A binder for this site has to cover greasy side chains while accommodating the charged and polar groups around them. The target, a DUF4286 domain-containing protein from Bacteroidota, presents isoleucine and phenylalanine on a strand, a helical face rich in glutamate, arginine and glutamine, and an acidic loop. Burying hydrocarbon is generally favorable, whereas stripping water from a polar group costs energy unless a new partner replaces it.

The target sequence is: MIIYNVTIKVANAIVTDWEAWMKTEHLPDMMKTGKFSGYRMCALEEVTDDDDSRTFVVQYECENMEAYRSYITEHSEMMRQDGIKRFGSQFIAFRTIMEMIQKG

The starting binder, a 120-residue nanobody, is: EVQLVESGGGLVQPGGSLTLSCAASGSIDGYYYRAWYRQAPGKKRELVAEIDNEGDTYYMDSVKGRFTISRDNAKNSVYLQMNSLRAEDTAVYYCAATNIGVKGKPKRHWGQGTLVTVSS

This is the structural model for those sequences.
Amino acid sequence: MIIYNVTIKVANAIVTDWEAWMKTEHLPDMMKTGKFSGYRMCALEEVTDDDDSRTFVVQYECENMEAYRSYITEHSEMMRQDGIKRFGSQFIAFRTIMEMIQKG
Amino acid sequence: EVQLVESGGGLVQPGGSLTLSCAASGSIDGYYYRAWYRQAPGKKRELVAEIDNEGDTYYMDSVKGRFTISRDNAKNSVYLQMNSLRAEDTAVYYCAATNIGVKGKPKRHWGQGTLVTVSS
Repeated sequence: MIIYNVTIKVANAIVTDWEAWMKTEHLPDMMKTGKFSGYRMCALEEVTDDDDSRTFVVQYECENMEAYRSYITEHSEMMRQDGIKRFGSQFIAFRTIMEMIQKG
Repeated sequence: EVQLVESGGGLVQPGGSLTLSCAASGSIDGYYYRAWYRQAPGKKRELVAEIDNEGDTYYMDSVKGRFTISRDNAKNSVYLQMNSLRAEDTAVYYCAATNIGVKGKPKRHWGQGTLVTVSS
């Protein structure tokens, strides 16, 4: 199991709209690519955000690295553009690819 | 503290070319993404191009095939080659570098910008 982890720092001014867009549009669209079997979305807790922002983590489940690479090649550019066109520079994403080695 | 310094902006005719440069003036450890943004008067700042440490690139649709982002790790520099310039490319161009910060929170650093004017 491969986890495509996206950490997103979101300006407070857009957080409500960004969360709504994530839940109603972006997350469903990510699943429609057929490259992910599921996701989880969390907000970071117990962090100091003196830069007027909130930080979230979305973890998408991929069967293997091949599925992840095909997402990158076939879909990732369009998915990034959707967020950037809507919210501009008011969020920052950092992407990490991970292997799940244990689940409880 | 890292500072990003842009250069290479100026006045250019439609169809012309410019190369923008961005140099880090201090240590640039841990910066995974380097990018160029632009902002025209009265408009939101938009991502033009981005390159990561693996060399993978992203371009906005309107600049694909005309602009090329590249980097020189030895010089801690990133470049934007801009060809076939159009009036709508007129903007202040900003260099940006993104890393993962404390407690896993993303952090972005900005340069001060360089003006590109495309006019006959």

None of these binders has been made or assayed, so all structures and binding effects are predictions. Numbering runs sequentially along each chain and follows no antibody scheme.

In the starting model, the binder's CDR1 and CDR3 loops gather around target F94, while CDR2 and nearby framework residues meet the helix carrying target E77, R80, Q81 and I84. Each mutant is built from, and compared with, the best design so far, called the reference. At first this is the starting binder.

The first mutation, K103F, replaces a CDR3 lysine that only grazes target L44 and E46. If it is introduced, binding is predicted to weaken greatly. The mutant has no reliable placement on the target. Such light contacts hardly explain so large a loss, though a flexible positive side chain may suit this acidic loop better than a hydrophobic ring.

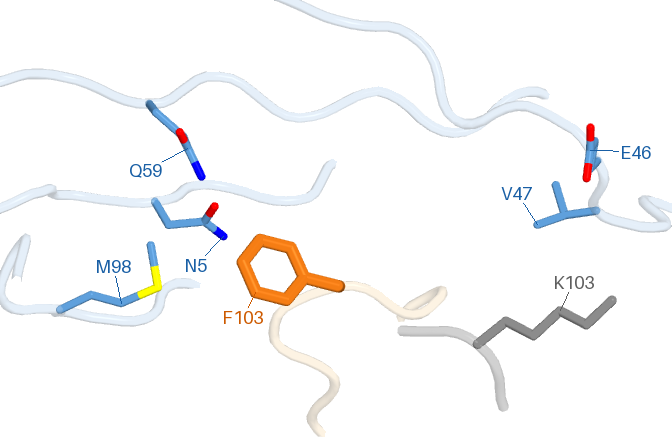
K103F overlaid on the reference pose, with the old side chain gray, the new one orange and target residues, including E46 and V47, blue. These views use one predicted model apiece and draw its polar contacts as dashes; some don't hold up in repeat predictions, and the text doesn't count them.

K105G removes a CDR3 side chain that rests against target V47 and T55 and forms a salt bridge with target D49. Against the reference, predicted binding is a tie, and the mutation is not kept. Glycine merely brushes target K9 and T55, and binder P106 loses contact with target T7. However, hydrogen bonds appear from the binder's G104 backbone to target T55 and from binder R108 to the target's S89 backbone, which may offset the losses.

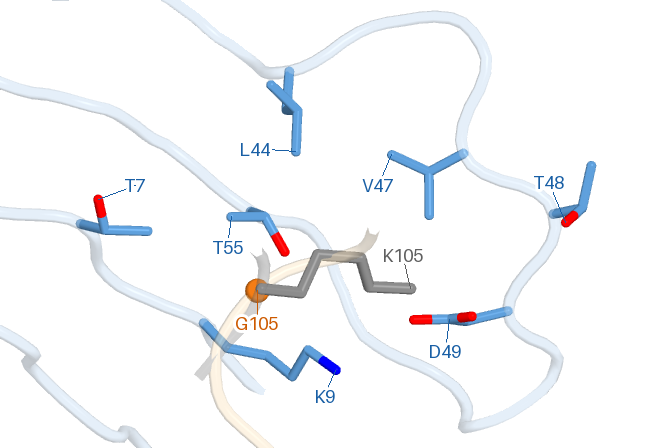
K105G with target V47, D49 and T55.

P106T alters a CDR3 proline that sits against target T7, I92 and F94, its backbone hydrogen-bonded to target K9. The binder bearing it is predicted to underperform the reference by a wide margin, and no convincing complex emerges. Proline both restrains the backbone and offers a compact nonpolar surface, and threonine probably reproduces neither feature well.

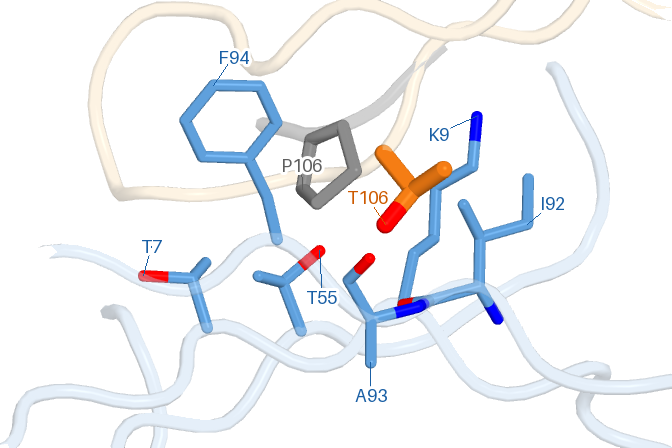
P106T overlaid on the reference pose, near target T7, K9, I92 and F94.

In CDR1, Y33S shrinks a tyrosine that leans on target F94 and hydrogen-bonds to the backbone of target R95. With serine here, binding is expected to weaken sharply. The model cannot place this mutant with confidence. Serine is probably too short to make either contact, but this result alone does not show that those contacts are essential.

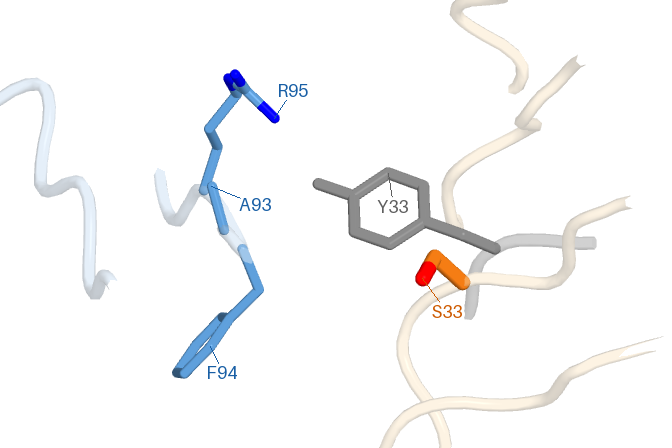
Y33S beside target A93, F94 and R95.

Y58G strips away a CDR2 ring that lies across target E77, R80 and Q81. In predicted binding, the advantage goes heavily to the reference, and the mutant's position is uncertain. Even charged and polar side chains have hydrocarbon stems that a ring can cover. Glycine presumably gives up that packing and may also loosen the backbone.

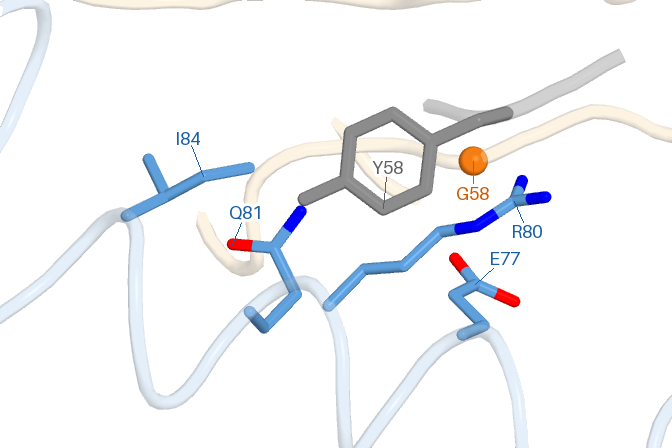
Y58G facing target E77, R80, Q81 and I84.

P106L returns to the proline that meets target T7, K9, I92 and F94, this time with a larger nonpolar residue. The leucine mutant falls short of the reference in predicted binding and finds no well-defined pose. The loss is milder than with threonine, suggesting that hydrocarbon may recover something without replacing proline's shape and rigidity.

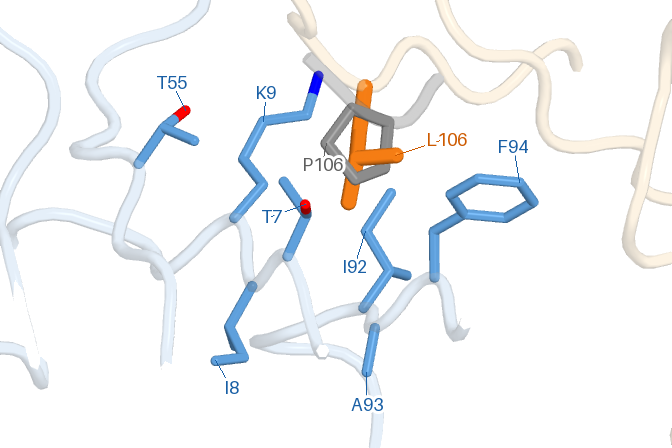
P106L among target T7, K9, I92 and F94.

Y32I exchanges a CDR1 tyrosine that contacts target F94 for a branched aliphatic residue. If this change is made, modelled binding weakens, and no dependable arrangement of the two proteins is found. A flat ring may fit the target's phenylalanine better than isoleucine does, although the new contacts cannot be inspected.

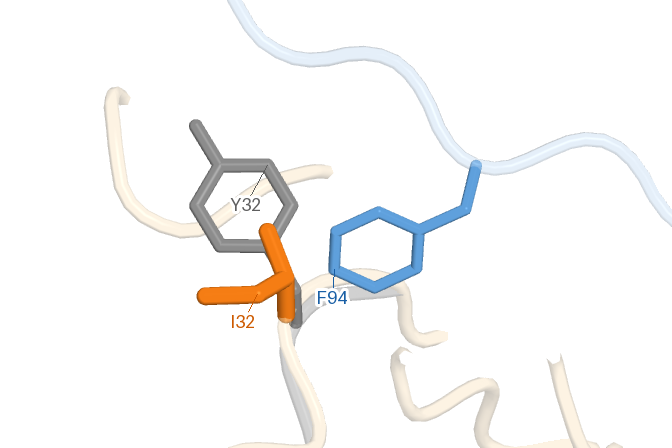
Y32I next to target F94.

K103Y puts a different ring in place of the lysine that skims target L44 and E46. The predicted advantage lies with the reference, and the mutant's binding geometry is unresolved. Tyrosine costs less than phenylalanine, perhaps because its hydroxyl tolerates polar surroundings better. Both rings, however, remove a positive charge from beside an acidic loop.

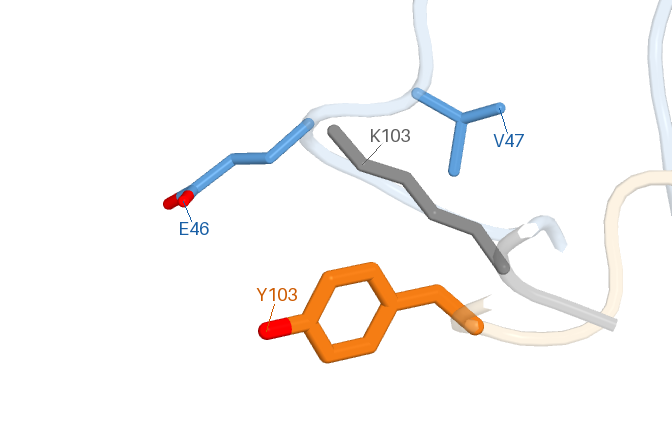
K103Y near target E46 and V47.

R108W replaces a CDR3 arginine that lies against target I92. The binder carrying tryptophan is computed to perform far below the reference, with no trustworthy pose. A hydrophobic neighbor does not guarantee room for a large ring: arginine can bend along a surface and leave its tip in water, which a rigid indole may be unable to imitate.

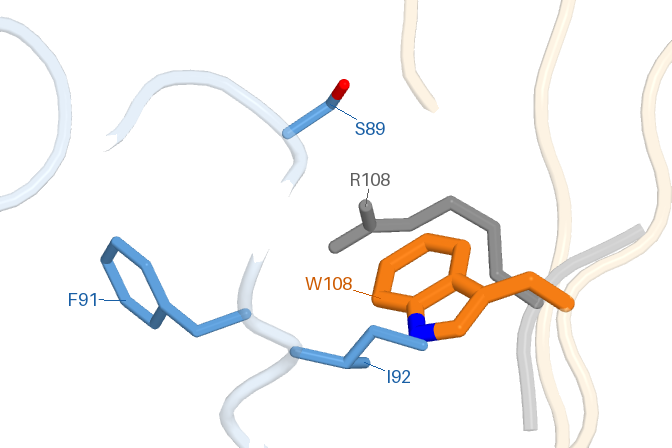
R108W overlaid on the reference pose, with target S89, F91 and I92.

K105T installs a short, branched residue where lysine touches target V47 and T55 and pairs with target D49. If threonine is introduced, binding is predicted to improve, and this mutant becomes the reference. It keeps the packing against target V47 and T55 without the salt bridge. Elsewhere, binder Y37 meets target S89, the binder's Y59 backbone hydrogen-bonds to target Q81, and binder K103 hydrogen-bonds to the target's E46 backbone. Together with the glycine result, this suggests that the salt bridge is dispensable and that a compact residue which retains the packing lets the binder seat better.

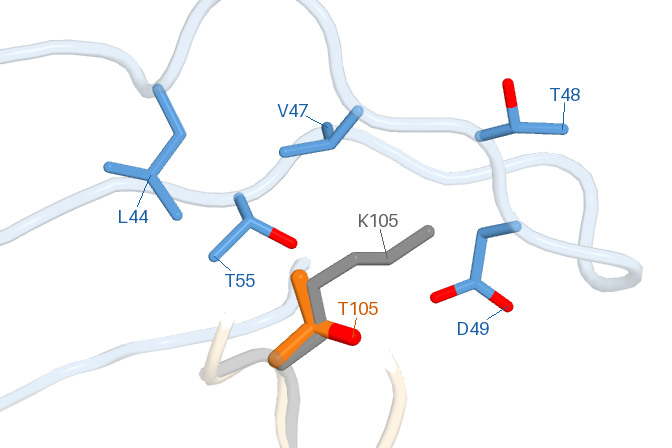
K105T alongside target V47, D49 and T55.

Y58F removes only the hydroxyl from a ring that now contacts target E77, R80, Q81 and I84. Against the reference, the mutant holds a large advantage in predicted binding, so K105T+Y58F is carried forward as the new reference. Phenylalanine covers the same residues, while binder M60 gains packing against target Q81, I84 and K85. The hydroxyl had no evident hydrogen-bond partner on the target, so removing it may lower the cost of burial and let the neighboring framework settle onto the helix.

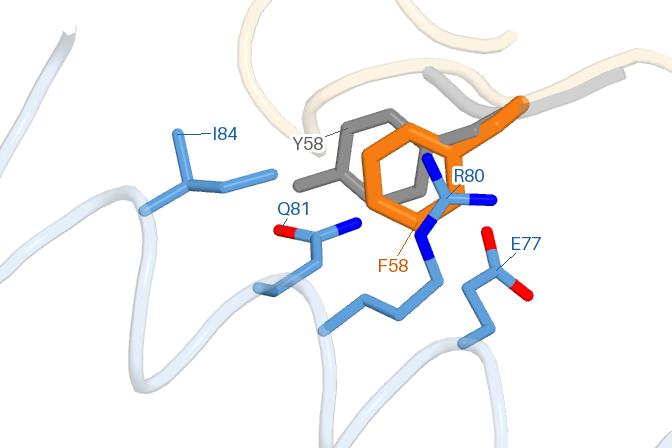
Y58F with target E77, R80, Q81 and I84.

F58W enlarges that same ring over target E77, R80, Q81 and I84. The binder bearing it is predicted to trail the reference badly. Tryptophan keeps these contacts and adds a hydrogen bond to the target's E77 backbone, while binder R45 reaches target S89 and binder P106 regains target T7. Yet binder M60 loses its packing on the helix. The bulkier ring plausibly shifts the binder into a poorer fit, despite the added contacts.

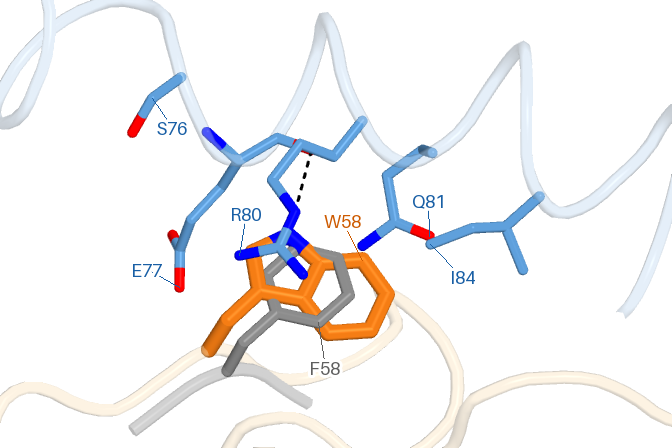
F58W beside target S76, E77, R80, Q81 and I84.

Y33T revisits the tyrosine that contacts target F94 and the backbone of target R95. With threonine here, binding is expected to stay about the same, and the reference is retained. The new residue has no persistent target contact and binder D61 stops packing against target Q81, but binder Y32 gains a hydrogen bond to the target's A93 backbone, which may compensate. The ring therefore seems replaceable. Serine's much poorer showing could reflect its lack of branching or the earlier reference in which it was tried.

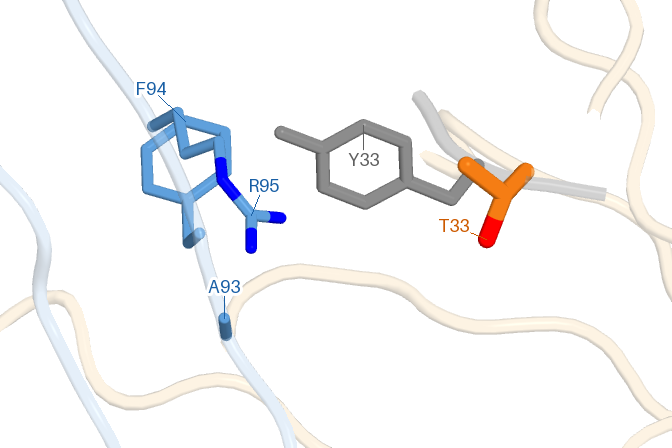
Y33T near target A93, F94 and R95.

E50W replaces the CDR2 glutamate that forms a salt bridge with target R80. The prediction strongly favors the reference and leaves the mutant without a credible docking position. Tryptophan removes the arginine's charge partner and adds considerable bulk, and either change could be responsible.

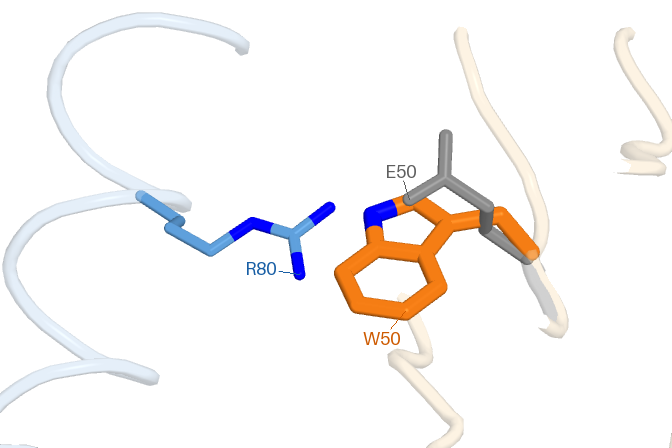
E50W overlaid on the reference pose, with target R80.

P106M puts a long, flexible chain in place of the proline, which in the current reference nestles against target K9, I92 and F94. This mutant greatly underperforms the reference in computed binding. Methionine keeps those neighbors, adds target T7 and I8, and hydrogen-bonds through its backbone to target K9. However, binder Y33 and K103 lose their hydrogen bonds to the target backbone, and binder T105 leaves target T55. As with threonine and leucine, the likely problem is the loss of a loop shape that proline supports.

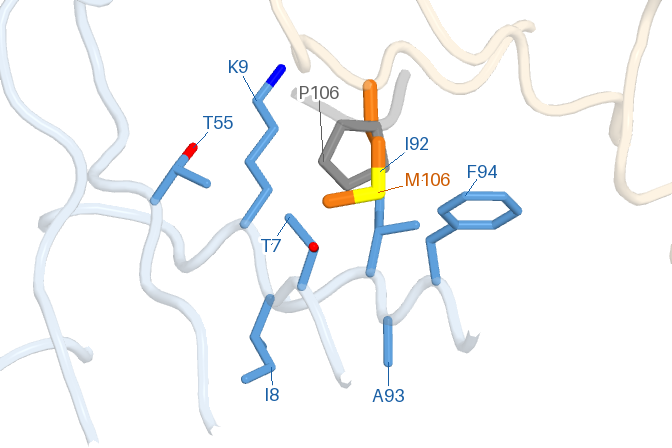
P106M among target T7, I8, K9, I92 and F94.

F58L substitutes an aliphatic side chain for the ring spanning target E77, R80, Q81 and I84. If leucine is introduced, binding is predicted to weaken. It reaches only target E77 and R80. Binder D61 also loses its packing on target Q81, although it no longer sits close to the like charge of target E77. Leucine appears too small to cover the helix as phenylalanine does.

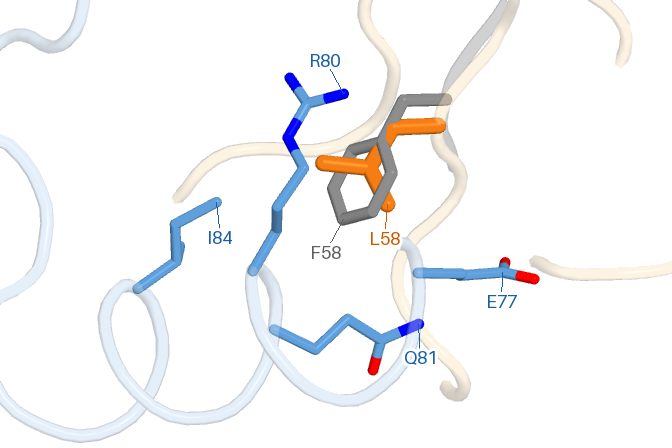
F58L facing target E77, R80, Q81 and I84.

The best design overall is K105T+Y58F, which has a confidently modelled interface and is predicted to bind far better than the starting nanobody.

Its sequence is: EVQLVESGGGLVQPGGSLTLSCAASGSIDGYYYRAWYRQAPGKKRELVAEIDNEGDTFYMDSVKGRFTISRDNAKNSVYLQMNSLRAEDTAVYYCAATNIGVKGTPKRHWGQGTLVTVSS

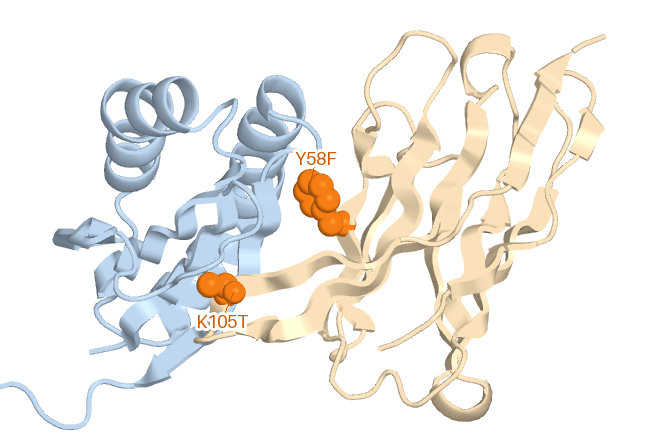
The final complex, with the target pale blue, the binder pale orange and the side chains of K105T+Y58F as orange spheres.

The predictions favor a binder that fits both the target's helix and its hydrophobic strand surface. At the helix, binder position 58 does best with phenylalanine, spanning target E77, R80, Q81 and I84, with binder M60 packed alongside and binder E50 paired with target R80. Tyrosine, tryptophan, leucine and glycine all fare worse at position 58, as does tryptophan at 50.

At the strand, the models favor proline at binder position 106 against target I92 and F94, supported by binder Y32 and R108. Binder position 33 accepts tyrosine or, in the improved design, threonine, while serine does poorly in the starting one. Beside the acidic loop, the preferred binder residues are a compact threonine at 105 and lysine at 103. The changes to avoid are replacing the proline and putting bulky aromatics in place of the binder's charged E50, K103 or R108. Even where a larger side chain gains contacts of its own, predicted binding can fall as its neighbors lose theirs.